User: What chemical problem does this site on TrpR YerC/YecD, from the Patescibacteria group, pose for a minibinder?

Advisor: Its helices and loops mix acidic, basic and neutral polar side chains with exposed backbone. A binder must repay the cost of stripping water from these groups. Both the structures and the binding effects discussed here come from computation, with no measurement behind them.

User: The target sequence is: MKKNELAYEFDPVLVALSKMDSKERIFEFMLDLLTEKEILEFSRRFEVAKMLDDGISYARIEKKTGMSSTTIARISKALNSENMGYRNALNIISGE

The starting binder, our first incumbent, is: SLPEEVLRELQAAKEKMLRDVAERGGTPAGRKRIRRAFMDAAYEILREAQARAADEAEKERVYQVYERFRRKMGDLNDIIEEAAERAANQ

Backbone model:
Amino acid sequence: MKKNELAYEFDPVLVALSKMDSKERIFEFMLDLLTEKEILEFSRRFEVAKMLDDGISYARIEKKTGMSSTTIARISKALNSENMGYRNALNIISGE
Amino acid sequence: SLPEEVLRELQAAKEKMLRDVAERGGTPAGRKRIRRAFMDAAYEILREAQARAADEAEKERVYQVYERFRRKMGDLNDIIEEAAERAANQ
Repeated sequence: MKKNELAYEFDPVLVALSKMDSKERIFEFMLDLLTEKEILEFSRRFEVAKMLDDGISYARIEKKTGMSSTTIARISKALNSENMGYRNALNIISGE
Repeated sequence: SLPEEVLRELQAAKEKMLRDVAERGGTPAGRKRIRRAFMDAAYEILREAQARAADEAEKERVYQVYERFRRKMGDLNDIIEEAAERAANQ
């Protein structure tokens, strides 16, 4: 499925997220939209993306997180993608 | 080839990083800035090369060069700390 088709399907969610005025409201929405397992998985993926961006080795990430090397490689590919989604998010939380 | 060019650029960026550590890597703040600069440079090397790639297969080959380079290099904090210690002992 193309990026534009995904954006079209996901647009109502994107609009809602973009108009929320606090992380508390975003979290309340995530609690209803996602399972606890999904929320924890997303948190782990973002943590690994940050570790990769900080130059931590795959071996240390595997040891610390228990995550497979295949999964870490997927996160690394996304971190380095032209979408810049992880890079922009990491810049935001680092205290811009 | 484009993959070979990327590897040479990544190696050059690593060598520049090591020189920077020898010159300015004596403090934690200096080492953090040098690490950040290297990670940013490596990303830009990858992005610029993929923009010049002829097709998706070449984009993938370029990414695999980057991936292999990162895996072989190991932990960046360890590399920087070791280089800083060598510089301090000279």

On the binder, Asp40 forms a salt bridge with target Arg87, and Glu67 hydrogen-bonds to target Tyr58. Is Asp40Thr+Glu67Ile predicted to help, hinder or do neither?

Advisor: It hinders greatly. Thr40 has no steady partner, while Ile67 rests against target Tyr58 and Ala73. Nonpolar contact apparently cannot replace the two polar links, though their separate costs are unknown.

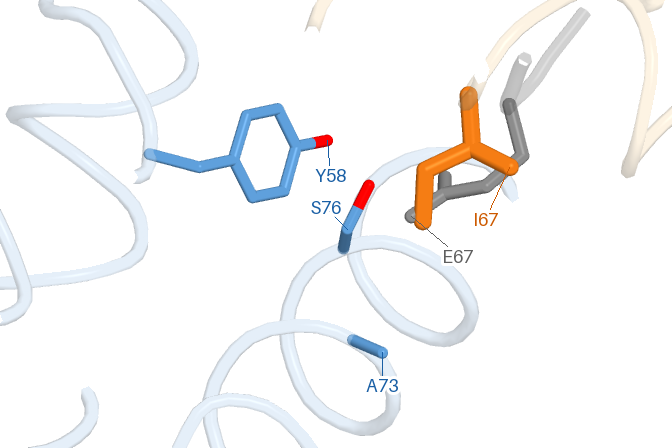
Glu67Ile beside target Tyr58, Ala73 and Ser76, with the old side chain gray, the new one orange and target residues blue. These views use one predicted model apiece and draw its polar contacts as dashes; the description keeps to bonds found in a majority of the models.

User: Tyr43 lies against target Asn80 and Arg87 and hydrogen-bonds to the Ser81 backbone. Tyr63 hydrogen-bonds to target Ser76 and the Lys77 backbone. Which way does predicted binding move with Tyr43Phe+Tyr63Met?

Advisor: Sharply downward. The mutant has no reliable placement, so contacts cannot tell us which mutation is responsible.

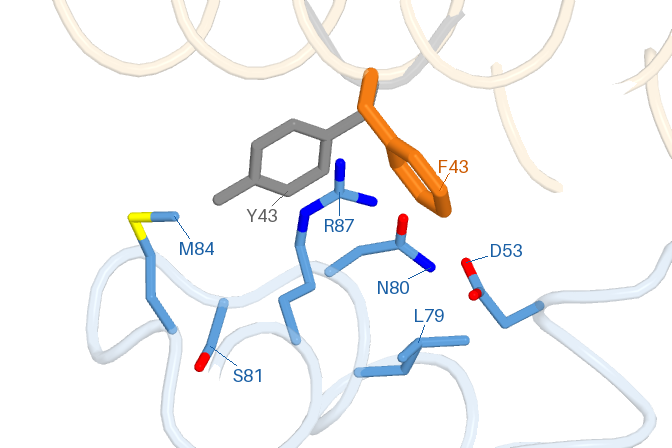
Tyr43Phe laid onto the incumbent's pose, near target Asn80, Ser81 and Arg87.

User: Glu60 forms a salt bridge with target Lys77. Is the target expected to be bound less tightly after Glu60Asp?

Advisor: Yes, less tightly. Asp60 only grazes Lys77. It keeps the charge but, one methylene shorter, probably lacks the reach.

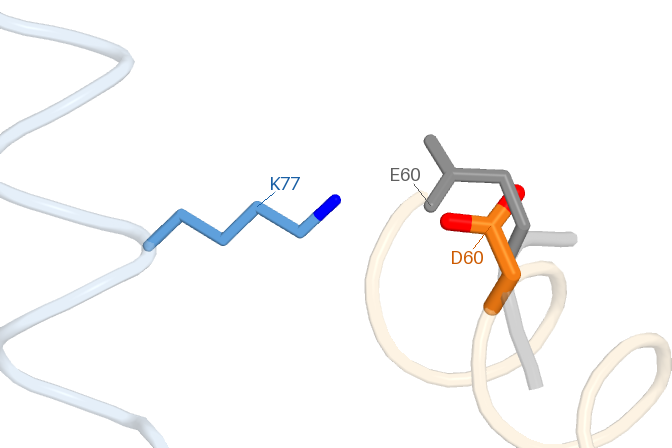
Glu60Asp beside target Lys77.

User: Arg71 leans on target Tyr58, while Asp75 pairs with target Arg60 and hydrogen-bonds to the Ser57 backbone. What is the predicted verdict on Arg71Trp+Asp75Ile?

Advisor: A major hindrance. No dependable pose emerges. Two large hydrophobic groups may suit this polar patch poorly, but that is conjecture.

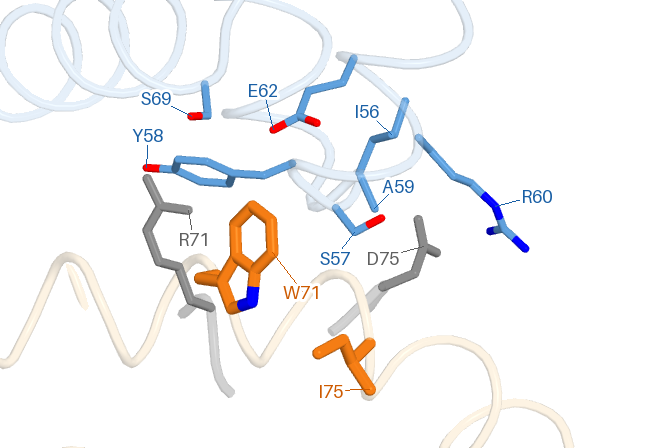
Arg71Trp+Asp75Ile laid onto the incumbent's pose, near target Ser57, Tyr58 and Arg60.

User: Where does modelled binding go with Glu67Gln, at the residue that hydrogen-bonds to target Tyr58?

Advisor: Downward. Gln67 merely brushes Tyr58 and target Ala73, and binder Tyr43 and Arg47 lose their bonds to the target backbone. The amide is similar in size, so the carboxylate's strength as a hydrogen-bond acceptor probably matters.

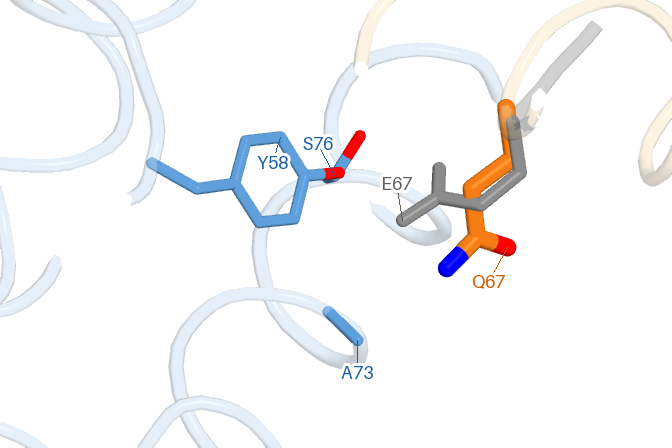
Glu67Gln beside target Tyr58, Ala73 and Ser76.

User: Tyr63 lies along target Lys77, bonding to its backbone and to Ser76. Does Tyr63Phe loosen predicted binding?

Advisor: No, it tightens it, and this mutant becomes the incumbent. Phe63 sits against both residues without hydrogen bonds, and binder Arg71 gains a salt bridge with target Glu62. Perhaps the hydroxyl never repaid the cost of leaving water, while the ring supplies the useful contact.

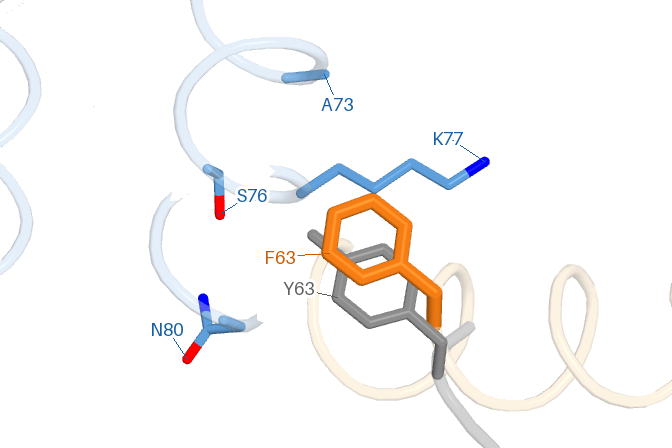
Tyr63Phe beside target Ser76, Lys77 and Asn80.

User: Arg36, on helix 2, binds target Asp53 through a salt bridge and a backbone hydrogen bond, but lies near positively charged target Arg87. Should Arg36Lys help or hinder?

Advisor: The prediction is a hindrance. Lys36 leaves Asp53 and only skims target Asn91. Charge alone seems insufficient, since arginine's broad guanidinium can engage side chain and backbone together.

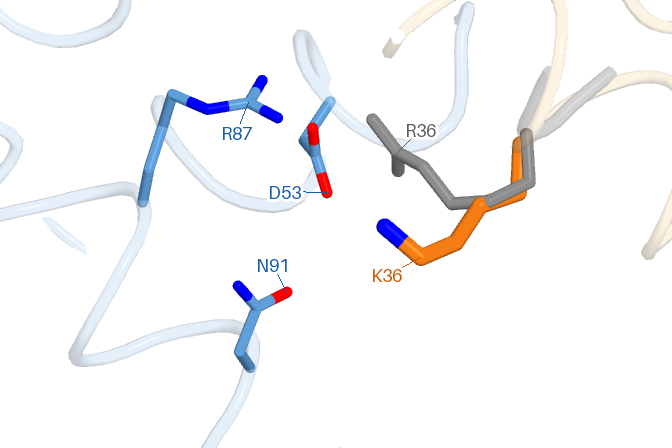
Arg36Lys near target Asp53, Arg87 and Asn91.

User: Lys32 and Gln50, also on helix 2, have no steady target contact. Which direction does computed binding take with Lys32Tyr+Gln50Arg?

Advisor: Upward, giving a new incumbent. Tyr32 hydrogen-bonds to target Asp54, and Arg50 to the target's Asn80 backbone. The pose shifts, with binder Arg36 adding a salt bridge to Asp54 and binder Asp40 losing its bridge to target Arg87. Anchoring the helix at two distant points may explain the gain, which belongs to the pair.

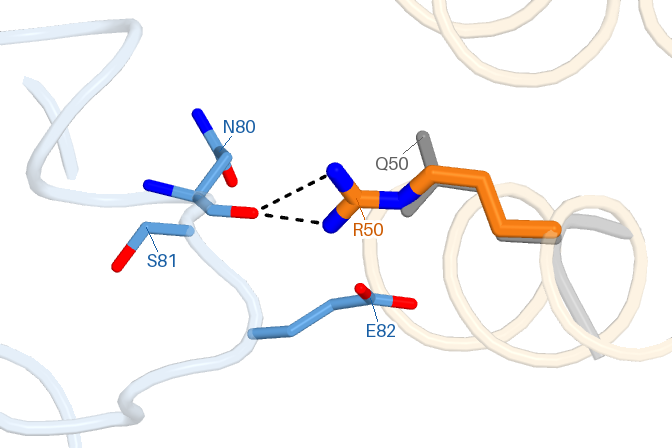
Gln50Arg near target Asn80, Ser81 and Glu82, with the old binder laid onto the new pose.

User: Tyr43 now rests on target Asn80 and Arg87 without a hydrogen bond, and Asn77 has no steady partner. Is weaker binding predicted after Tyr43Phe+Asn77Phe?

Advisor: No, stronger, so both mutations join the incumbent. Phe43 keeps those contacts and adds target Met84, a plausible partner for a nonpolar ring. Phe77 just grazes target Gly55, though its share cannot be separated. Tyr43Phe's earlier setback may therefore reflect Tyr63Met or the different background.

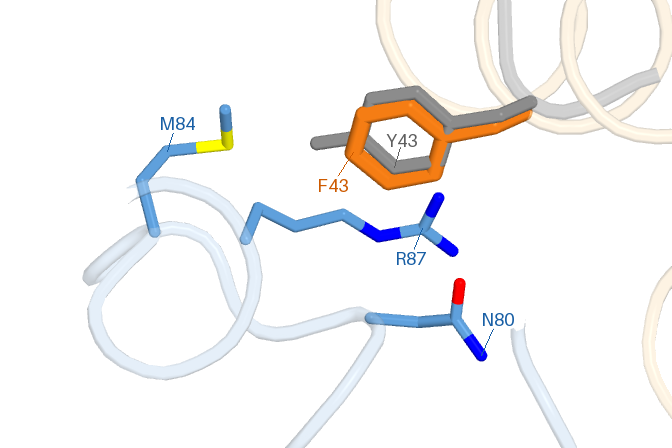
Tyr43Phe beside target Asn80, Met84 and Arg87.

User: Arg70 hydrogen-bonds to the target backbone at Leu52 and Ile56 and covers Gly55. Gly74 lightly touches target Gly55 and Ser57. What is the predicted verdict on Arg70Tyr+Gly74Ser?

Advisor: A hindrance. Tyr70 keeps both bonds and adds packing against target Leu52 and Tyr58, while Ser74 meets Ser57. Binder Arg35 loses touch with Gly55, but the contacts do not really explain the decline.

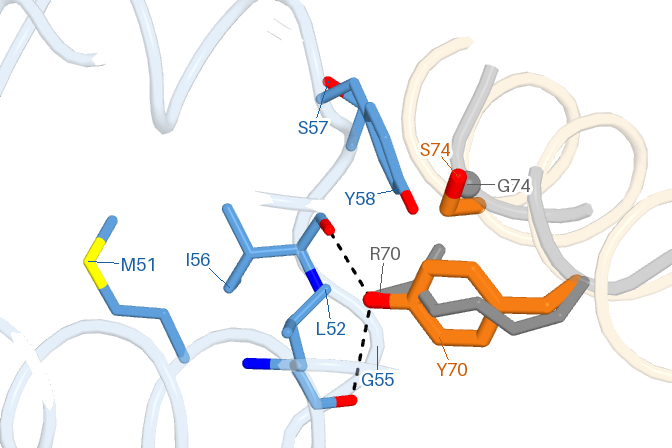
Arg70Tyr+Gly74Ser near target Leu52, Gly55, Ile56, Ser57 and Tyr58.

User: Arg35 hydrogen-bonds to the target's Asp54 backbone and touches Gly55, and Tyr66 lies against target Asn80. Which way does modelled binding move with Arg35Ile+Tyr66Met?

Advisor: Far downward. The binder's position becomes uncertain. Losing a hydrogen-bond donor, a flat ring or both could be the cause.

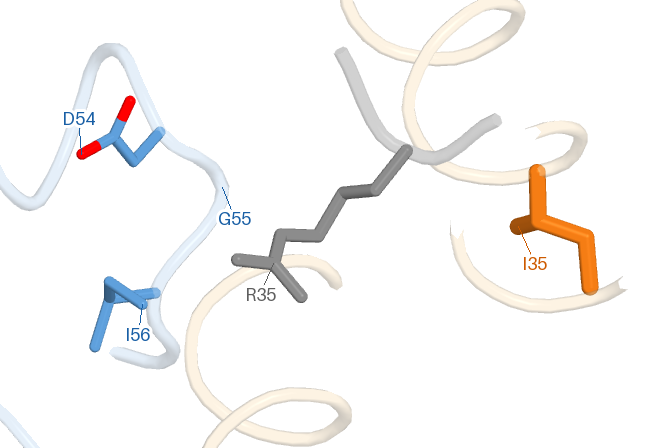
Arg35Ile laid onto the incumbent's pose, near target Asp54, Gly55 and Ile56.

User: Arg36 bridges to target Asp53 and Asp54. Asp78 pairs with target Arg60 and hydrogen-bonds to Ser57. Should we expect looser binding after Arg36Gln+Asp78Ala?

Advisor: Yes, much looser in the prediction. Gln36 scarcely reaches Asp54, and Ala78 has no steady contact. Removing salt bridges from both helices at once probably accounts for it.

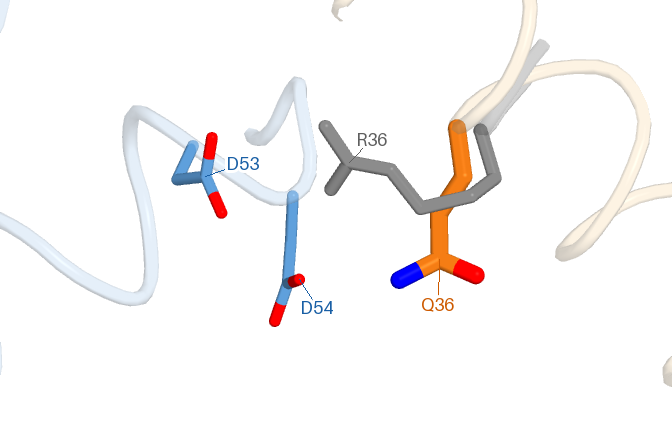
Arg36Gln beside target Asp53 and Asp54.

User: Take Tyr66, against target Asn80, and Asp78, holding target Ser57 and Arg60. Is Tyr66Asn+Asp78Leu a predicted help or hindrance?

Advisor: A large hindrance. Asn66 loses contact, Leu78 only brushes its partners, and binder Arg70 releases the target backbone. Asparagine is probably too short, and leucine cannot complement a positive charge.

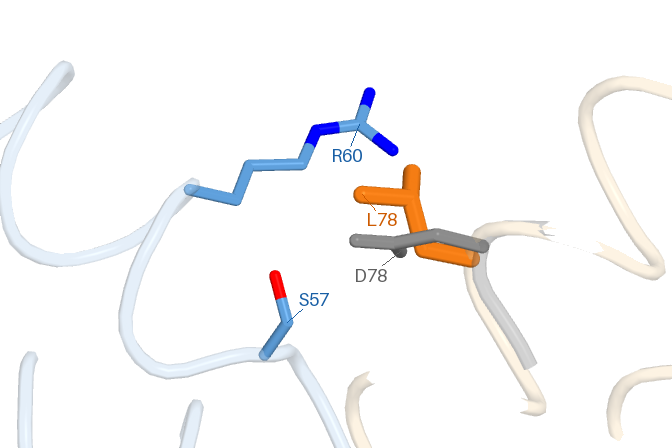
Asp78Leu beside target Ser57 and Arg60.

User: Glu60 pairs with target Lys77, and Glu67 now hydrogen-bonds to target Tyr58 and Ser76. Where does predicted binding go with Glu60Gln+Glu67Pro?

Advisor: Steeply downward. Neither new residue holds a steady contact. Both carboxylates are gone, and proline may also distort helix 3.

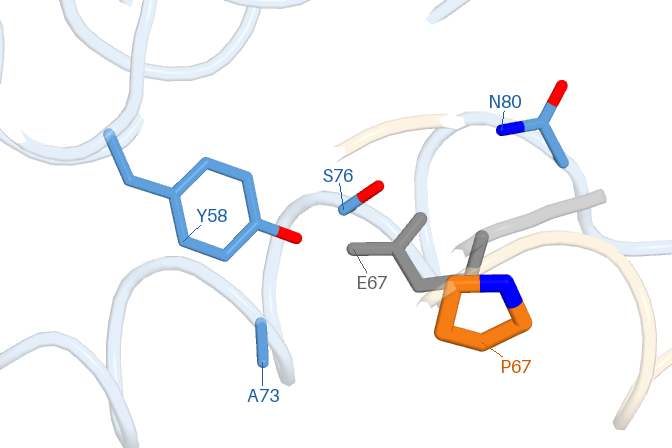
Glu67Pro near target Tyr58, Ser76 and Asn80.

User: Glu67 has those same two bonds, while Asp75 now only skims target Ser57. Is the target predicted to be held less tightly after Glu67Gln+Asp75Thr?

Advisor: Yes, far less tightly. Gln67 bonds to target Ser76 and Asn80, abandoning Tyr58, and Thr75 still skims Ser57. Binder Glu60 also loses its bridge to target Lys77. This fits the earlier cost of Glu67Gln alone, although Asp75Thr may contribute.

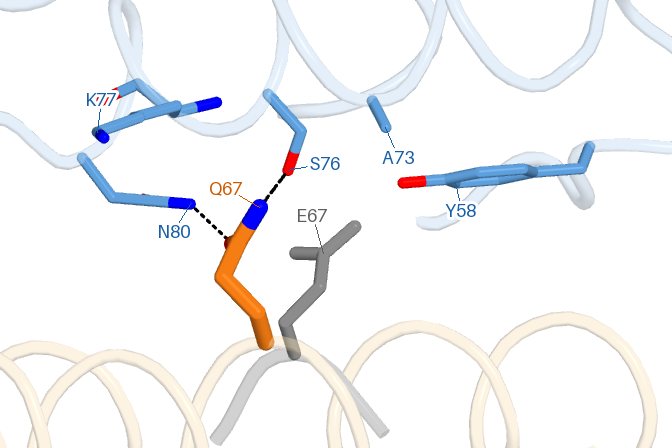
Glu67Gln near target Tyr58, Ser76, Lys77 and Asn80.

User: Arg36 engages target Asp53 and Asp54, and Tyr66 rests on target Asn80. What is the computed verdict on Arg36Gln+Tyr66His?

Advisor: A hindrance. Gln36 hydrogen-bonds to Asp54 but cannot form salt bridges, and the smaller His66 makes only glancing contact with Asn80. Both look like partial substitutes.

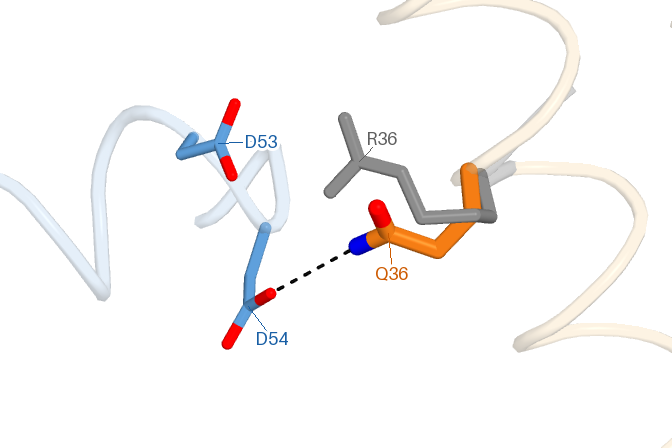
Arg36Gln beside target Asp53 and Asp54.

User: Phe43 sits against target Asn80, Met84 and Arg87, and Asp78 binds target Ser57 and Arg60. Which direction does predicted binding take with Phe43Lys+Asp78Pro?

Advisor: Strongly downward. The mutant cannot be placed with confidence. Lysine might be repelled by Arg87, and proline removes an acid and may strain the helix, but neither effect is isolated.

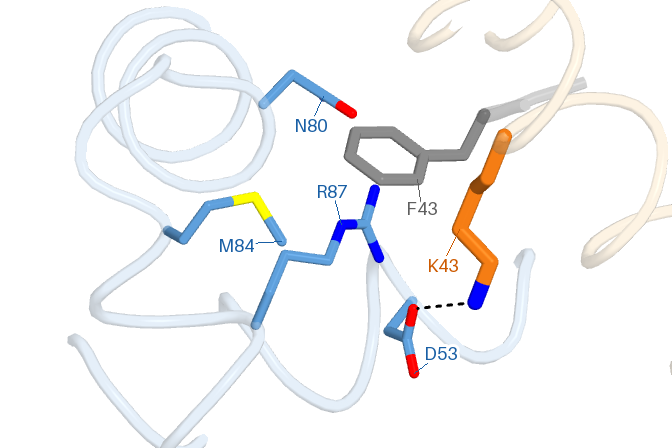
Phe43Lys laid onto the incumbent's pose, near target Asn80, Met84 and Arg87.

User: Which design comes out best overall?

Advisor: The one carrying Lys32Tyr+Tyr43Phe+Gln50Arg+Tyr63Phe+Asn77Phe. It is predicted to bind far better than the start, with a confidently modelled interface.

Its sequence is: SLPEEVLRELQAAKEKMLRDVAERGGTPAGRYRIRRAFMDAAFEILREARARAADEAEKERVFQVYERFRRKMGDLFDIIEEAAERAANQ

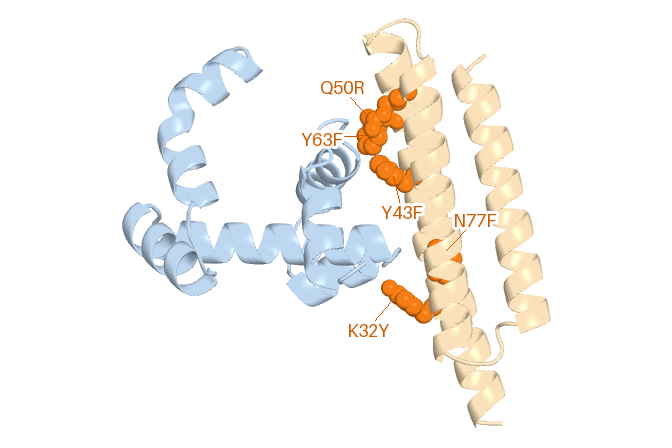
The final complex, with the target pale blue, the binder pale orange and side chains that differ from the start as orange spheres.

User: What does this target want from a binder?

Advisor: The predictions favor charges with the right reach and shape, alongside aromatic packing. Single mutations give the clearest evidence, supporting binder Arg36 at target Asp53, Glu60 at target Lys77, Glu67 at target Tyr58, and phenylalanine over tyrosine at binder position 63.

Paired mutations suggest the rest. They favor rings at binder positions 43 and 66 around target Asn80, and Asp78 facing target Ser57 and Arg60. They also favor hydrogen-bond donors, with binder Tyr32 and Arg35 at target Asp54, Arg50 at the target's Asn80 backbone, and Arg70 at its Leu52 and Ile56 backbone.

The predictions argue against shortening or neutralizing those charged side chains, replacing the rings with small or flexible residues, and putting proline in helix 3. An extra hydrogen bond or packing contact does not by itself guarantee better predicted binding.